The starting design is a helical minibinder of 81 residues that rests its second and third helices against a DNA binding HTH domain-containing protein from Sphingomonas.

Target sequence: MPIEMPRMMGLQTAYEILGGKKALADALGVCVRSLNHKLNADRGVSNLDLFVTAKTLETRGTKMLEHAAKLRAVLADNQVARR

Starting design: SLAKEFEKEAKKIAKKLIKIKGKSADELIDMLIEKGIKLWYKYEKKAKKKIGSKKEIQRVLKKALKIFKKIYEKVKKKVRQ

This is the structural model for those sequences.
Amino acid sequence: MPIEMPRMMGLQTAYEILGGKKALADALGVCVRSLNHKLNADRGVSNLDLFVTAKTLETRGTKMLEHAAKLRAVLADNQVARR
Amino acid sequence: SLAKEFEKEAKKIAKKLIKIKGKSADELIDMLIEKGIKLWYKYEKKAKKKIGSKKEIQRVLKKALKIFKKIYEKVKKKVRQ
Repeated sequence: MPIEMPRMMGLQTAYEILGGKKALADALGVCVRSLNHKLNADRGVSNLDLFVTAKTLETRGTKMLEHAAKLRAVLADNQVARR
Repeated sequence: SLAKEFEKEAKKIAKKLIKIKGKSADELIDMLIEKGIKLWYKYEKKAKKKIGSKKEIQRVLKKALKIFKKIYEKVKKKVRQ
């Protein structure tokens, strides 16, 4: 697979959002060493890599939004319960 | 060399981005990546026109990517402090 900057920087940004290389490597089903080869342009980034990375980010984002909604619900209940 | 030309332009982009006021660190980093990708494609085209060897084109583009990653890390640190 030829080297493509958008693919590599896509994985770079993704692992930073996920909080570390381990998190992205686990999602991709590879060890961190294998992920580093992709990040260092020593190995290509496949369409499957991109698909799984995107799905991982979407799942994280959904959980973040759901939890934010729960926190806002606690605030609303706290305001009512203060009486 | 093409890699040195890429480095000069990438550093110029980075210097201009660091001076921008009123944008978050994340916005500046996204702009750097977008401009870096555009610069990457510009130099891919230049390499394909100037170099007959596919192996040498890939070597030049790999060097440019490594250069960009170093610049990227420096900008990240600067805008997040």

On the binder, I33, I37, W40, Y41, L65 and F68 cover a nonpolar patch made of target I3, M5, P6, M8 and M9. Polar contacts surround them: the binder's Q58 hydrogen-bonds to the backbone of target I3, its K62 pairs with target D42, its K69 bonds to target Q12 and L39, and its Y72 and K76 both engage target E16.

All structures and binding effects here are computed, not measured. Each trial changes the incumbent, the best binder so far.

## Trial 1

Should we expect M31E+W40Y to leave binding intact, or change it?

Result: Predicted binding stays about the same, and the starting design remains the incumbent. Binder position 31 makes no steady contact either way. At 40, tryptophan lies against target I3 and M5, while tyrosine keeps M5 and hydrogen-bonds to the I3 backbone. The binder's Q58 loses its bond to that backbone and its K66 gains one to target N40, so gains and losses may cancel.

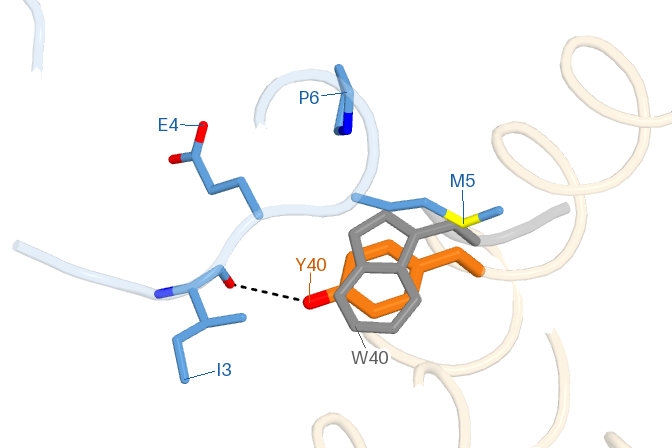
W40Y beside target I3, E4, M5 and P6, with the old side chain gray, the new one orange and target residues blue. Each close-up shows one of several predicted models, with close polar atoms joined by dashes; the text counts only contacts that most of the models share.

## Trial 2

Is I33V+W40F+F68M predicted to be enhancing, neutral or detrimental for affinity?

Result: Strongly detrimental, by prediction. The three original side chains cover target I3, M5 and M9, and the variant cannot be placed reliably. The replacements are all nonpolar but smaller, which suggests that this patch needs the proper fit as well as greasy chemistry.

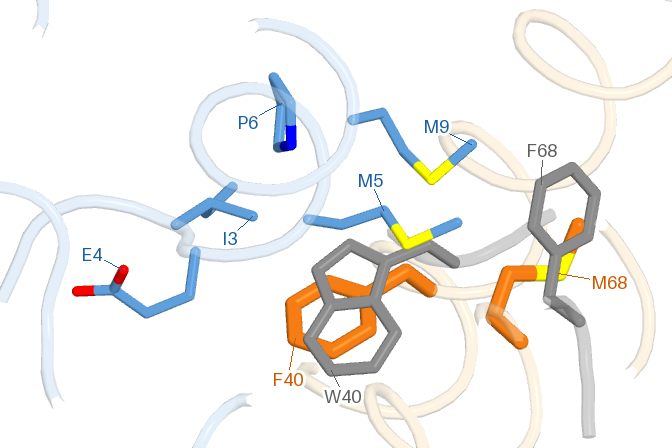
W40F and F68M near target I3, M5 and M9.

## Trial 3

Would we expect W40Y+K62I+F68A to bind less well than the incumbent?

Result: Yes, far weaker binding is predicted, with no dependable arrangement on the target. The binder gives up the charge that pairs with target D42 and the ring over target M5 and M9. Since W40Y is tolerated in trial 1, those two losses are the likelier causes.

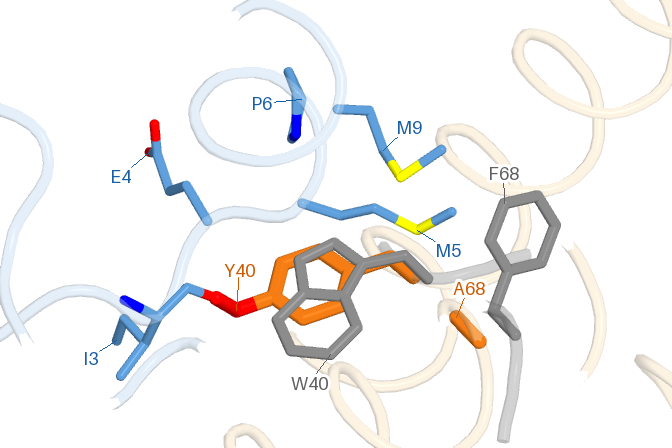
W40Y and F68A with target I3, M5, P6 and M9.

## Trial 4

If we introduce F68I+E73K+K76R, should the binder improve?

Result: No, expect a steep decline. E73K removes a negative charge near target E16 and K76R keeps a positive one, both reasonable on paper. But F68I takes the aromatic ring off target M5 and M9, which may outweigh them. The modelled complex is too uncertain to tell.

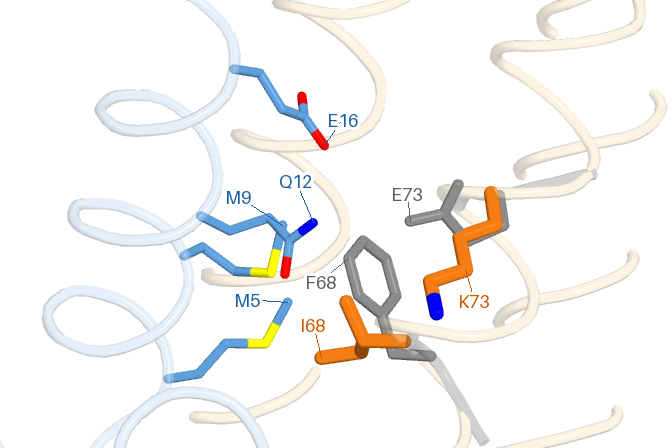
F68I and E73K, laid onto the incumbent's pose, with target M5, M9, Q12 and E16.

## Trial 5

Is Y41R+Y72N+K76N likely to preserve binding, or alter it?

Result: Alter it, and the prediction is much worse. In the incumbent, Y41 meets target P6, Y72 spans target M9, Q12 and E16, and K76 forms a salt bridge with that glutamate. The variant finds no clear placement, perhaps because short, neutral asparagines supply neither the surface nor the charge.

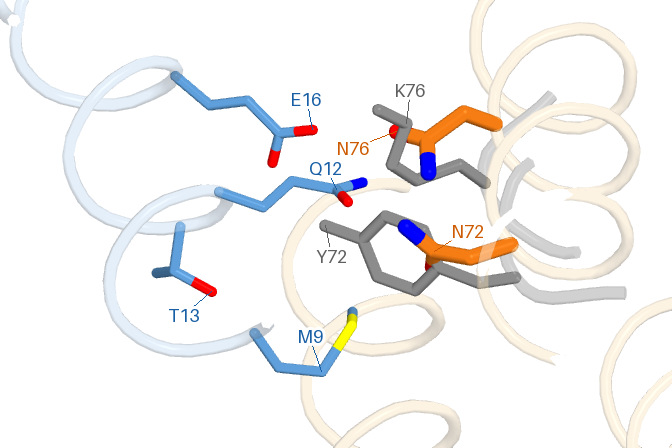
Y72N and K76N facing target M9, Q12, T13 and E16.

## Trial 6

How should we classify Q58F+K62L+K76D: enhancing, neutral or detrimental?

Result: Detrimental, with a large predicted loss. These changes remove the groups that bond to the target I3 backbone and pair with target D42 and E16. No trustworthy complex emerges, but an aspartate facing that glutamate would plausibly turn attraction into repulsion.

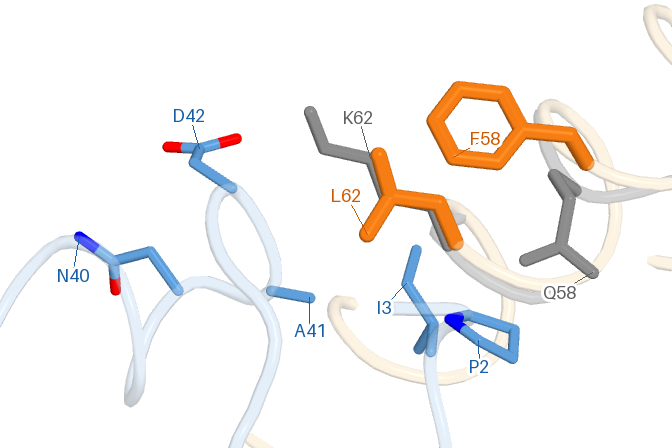
Q58F and K62L, superimposed on the incumbent's pose, near target I3, A41 and D42.

## Trial 7

Should Y41F+F68I be expected to bind more weakly than the incumbent?

Result: Yes, much weaker binding is expected, and the binder's position becomes uncertain. Y41F keeps a ring for target P6, whereas F68I replaces the flat face against target M5 and M9 with a branched chain. That makes position 68 the stronger suspect, though neither change is tested alone.

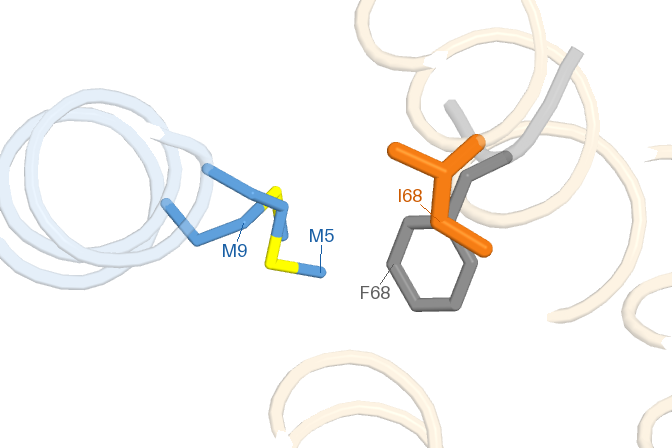
F68I beside target M5 and M9.

## Trial 8

Would introducing I37M+K62Y+Y72R improve the binder?

Result: No, expect a sharp drop. The changes disturb packing at target M5 and P6, the salt bridge to target D42, and the ring lying along target M9 and Q12. Arginine could in principle pair with target E16, but there is no reliable structure to show it doing so.

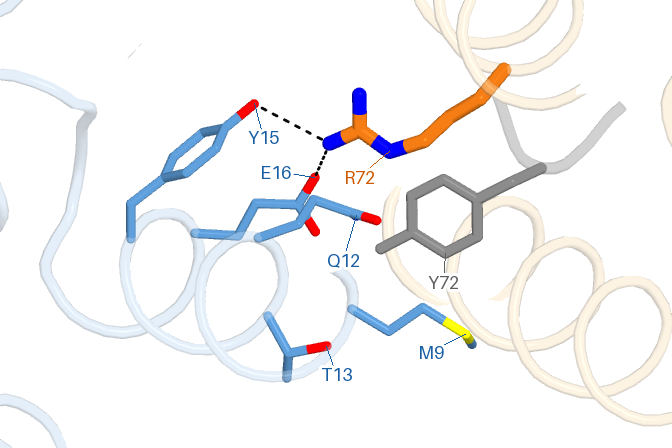
Y72R among target M9, Q12, T13, Y15 and E16.

## Trial 9

Should I37W+Y41T+F68L leave binding as it is, or shift it?

Result: Shift it, far downward in the prediction. The original residues fit around target M5, P6 and M9. Adding bulk at binder position 37 while removing rings at 41 and 68 probably spoils that fit, and the variant settles into no convincing position.

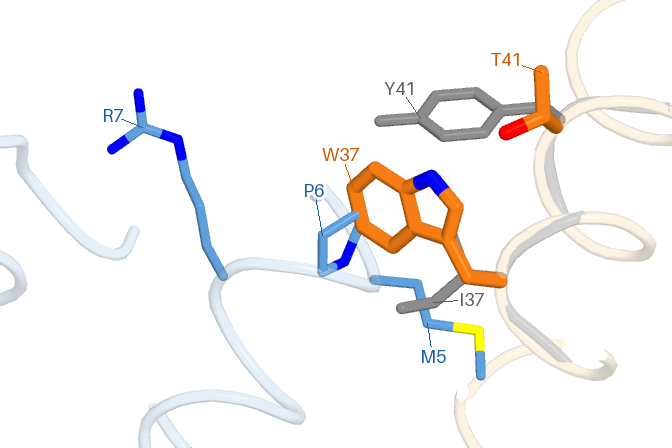
I37W and Y41T, overlaid on the incumbent's pose, with target M5, P6 and R7.

## Trial 10

Is the effect of W40F+L65Y enhancing, neutral or detrimental?

Result: Enhancing, by a large predicted margin, and this variant becomes the incumbent. The binder's F40 retains tryptophan's contacts with target I3 and M5. At 65, leucine touches target I3, M5 and M8. Tyrosine gives up I3 but extends to target L39, N40 and A41, hydrogen-bonding to the L39 backbone. That longer reach is a plausible source of the gain, although the two changes arrive together.

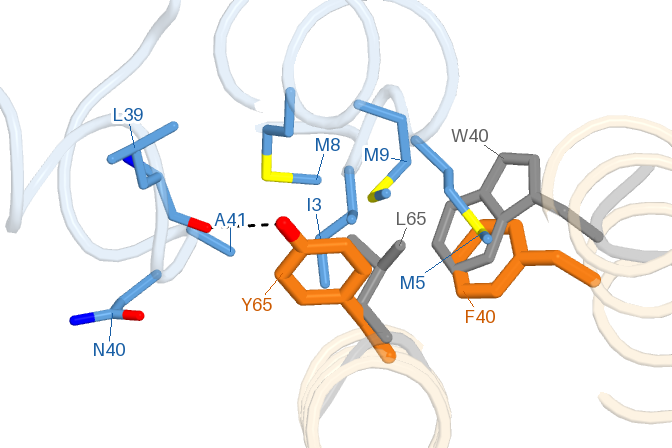
L65Y and W40F with target I3, M5, M8, L39, N40 and A41.

## Trial 11

Is weaker binding predicted for F40Y+K50E+Y65A than for the incumbent?

Result: No, better binding is predicted, and all three changes enter the incumbent. The binder's Y40 bonds to the target I3 backbone and lies along target E4, M5 and P6. Its A65 keeps only target M5, and position 50 has no steady contact before or after.

Elsewhere, binder K66 and K69 gain hydrogen bonds to target N40, while binder I37, Q58 and K62 lose contacts with target M5, I3 and A41, respectively. The small alanine may let the helices settle differently, repaying the loss of tyrosine's contacts.

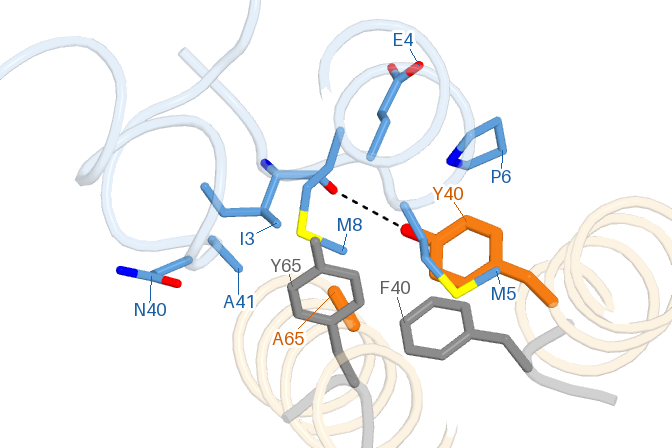
Y65A and F40Y with target I3, E4, M5, P6, M8, N40 and A41.

## Trial 12

If we make F6H+Y40S+E73A, should we expect an improvement?

Result: No, expect a large decline. Binder F6 and E73 only graze target M5 and Q12, and their replacements make no steady contact. The bigger structural loss is at 40, where serine keeps target M5 but loses I3, E4 and P6. A hydroxyl apparently needs the ring's length to reach the target backbone.

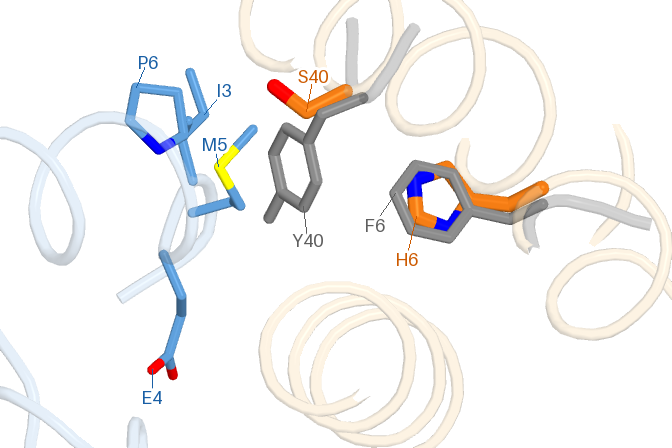
Y40S and F6H near target I3, E4, M5 and P6.

## Trial 13

Do we expect I37A+F68Q to leave binding intact, or change it?

Result: Change it, for the worse by prediction. Alanine at binder position 37 still touches target P6. Glutamine at 68 keeps target M5 but loses M9, which also slips away from binder I33. Binder Q58 and K62 regain polar contacts, while binder E44 comes near the like-charged target E4. Uncovering the methionine and crowding those charges may both contribute.

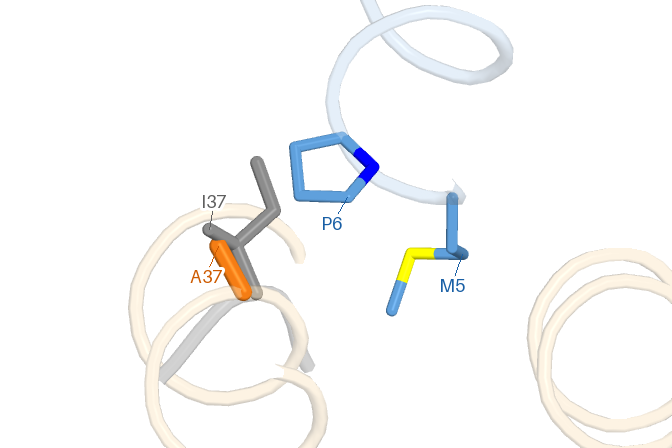
I37A beside target M5 and P6.

## Trial 14

Where does F6L+K66R+R80A fall: enhancing, neutral or detrimental?

Result: Detrimental, with far lower predicted affinity. Binder positions 6 and 80 lose only glancing contacts. Arginine at 66 preserves the salt bridge to target D42 but loses lysine's bond to the target N40 backbone and its contact with target A41. Shape seems to matter here as well as charge.

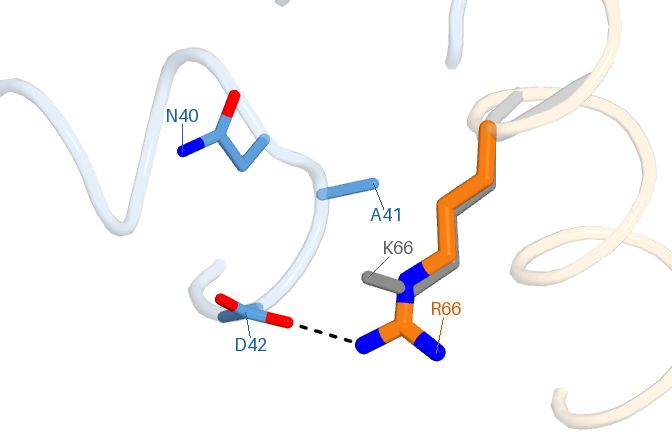
K66R beside target N40, A41 and D42.

## Trial 15

Is F68N+K76H expected to bind less well than the incumbent?

Result: Yes, far weaker binding is predicted. The binder adopts a different pose, with its N68 making no steady contact and its H76 just brushing target F51. Losing both the ring on target M5 and M9 and the salt bridge to target E16 may leave too little to hold the earlier arrangement.

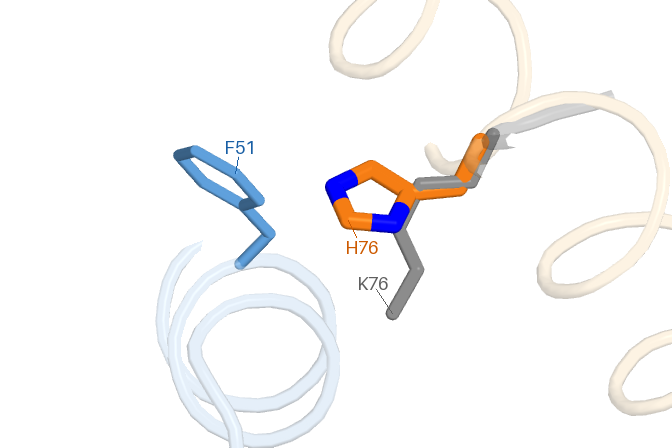
K76H near target F51, with the old binder laid onto the new pose.

## Trial 16

Should we expect K62W+Y72T to make a better binder?

Result: No, expect a much poorer one. Tryptophan at 62 trades contact with target I3 for packing and a backbone bond at target A41. Threonine at 72 hardly reaches target M9 and Q12 and loses the bond to target E16, while binder K69 loses its bond to target N40. The new contacts apparently cannot cover those losses.

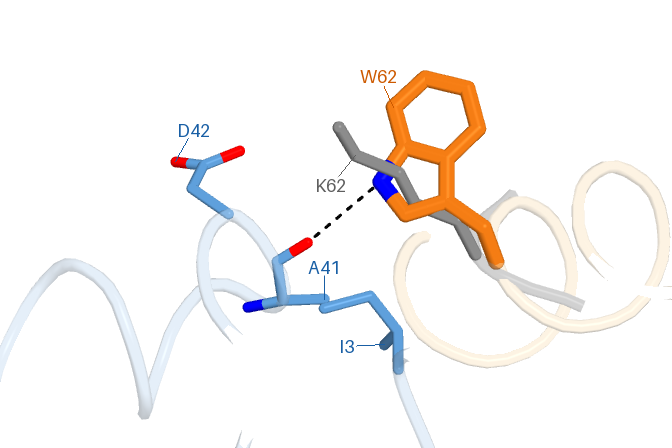
K62W with target I3, A41 and D42.

## Trial 17

Should binding survive Y40F+A65I unchanged, or move?

Result: It is predicted to fall a long way. Without the hydroxyl, binder residue 40 loses its bond to target I3 and touches only target M5. Isoleucine at 65 adds target I3, M8 and A41, yet binder K66 loses its bond to target N40 and binder E73 approaches the like-charged target E16. Extra packing seems a poor trade here. Since phenylalanine works beside Y65 in trial 10, binder positions 40 and 65 probably depend on each other.

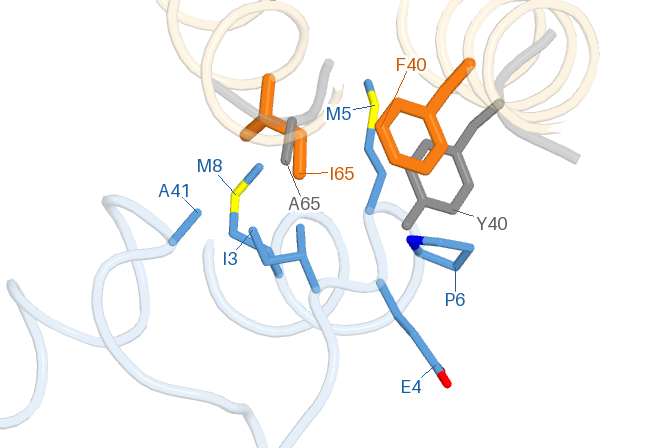
A65I and Y40F with target I3, E4, M5, P6, M8 and A41.

## What the target wants

The best design comes from trial 11. It carries W40Y+K50E+L65A relative to the start and is predicted to bind far better, with a confidently modelled interface.

Final design: SLAKEFEKEAKKIAKKLIKIKGKSADELIDMLIEKGIKLYYKYEKKAKKEIGSKKEIQRVLKKAAKIFKKIYEKVKKKVRQ

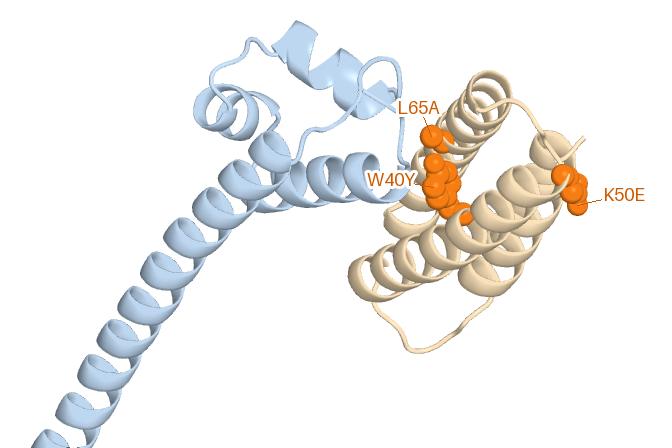
The final complex, with the target pale blue, the binder pale orange and side chains that differ from the start as orange spheres.

The predictions favor a nonpolar cover over target M5, P6 and M9, supplied by binder I33, I37, Y41 and F68. Every variant that replaces F68 fares worse, although always alongside other changes.

They favor choosing binder positions 40 and 65 together. The best pairing has tyrosine at 40, reaching the target I3 backbone, and alanine at 65. Phenylalanine at 40 does well beside a tyrosine that bonds to target L39, but poorly beside isoleucine. Binder E50 comes along with no evident interface role.

Around this core, the predictions favor long side chains with polar tips: lysines at binder positions 66 and 69 for target Q12 and the stretch from L39 to D42, and tyrosine at 72 with lysine at 76 for target E16. They argue against shrinking the rings at 40, 68 and 72, removing positive charge opposite the target's acidic residues, or assuming that a similar side chain will keep the same hydrogen bonds.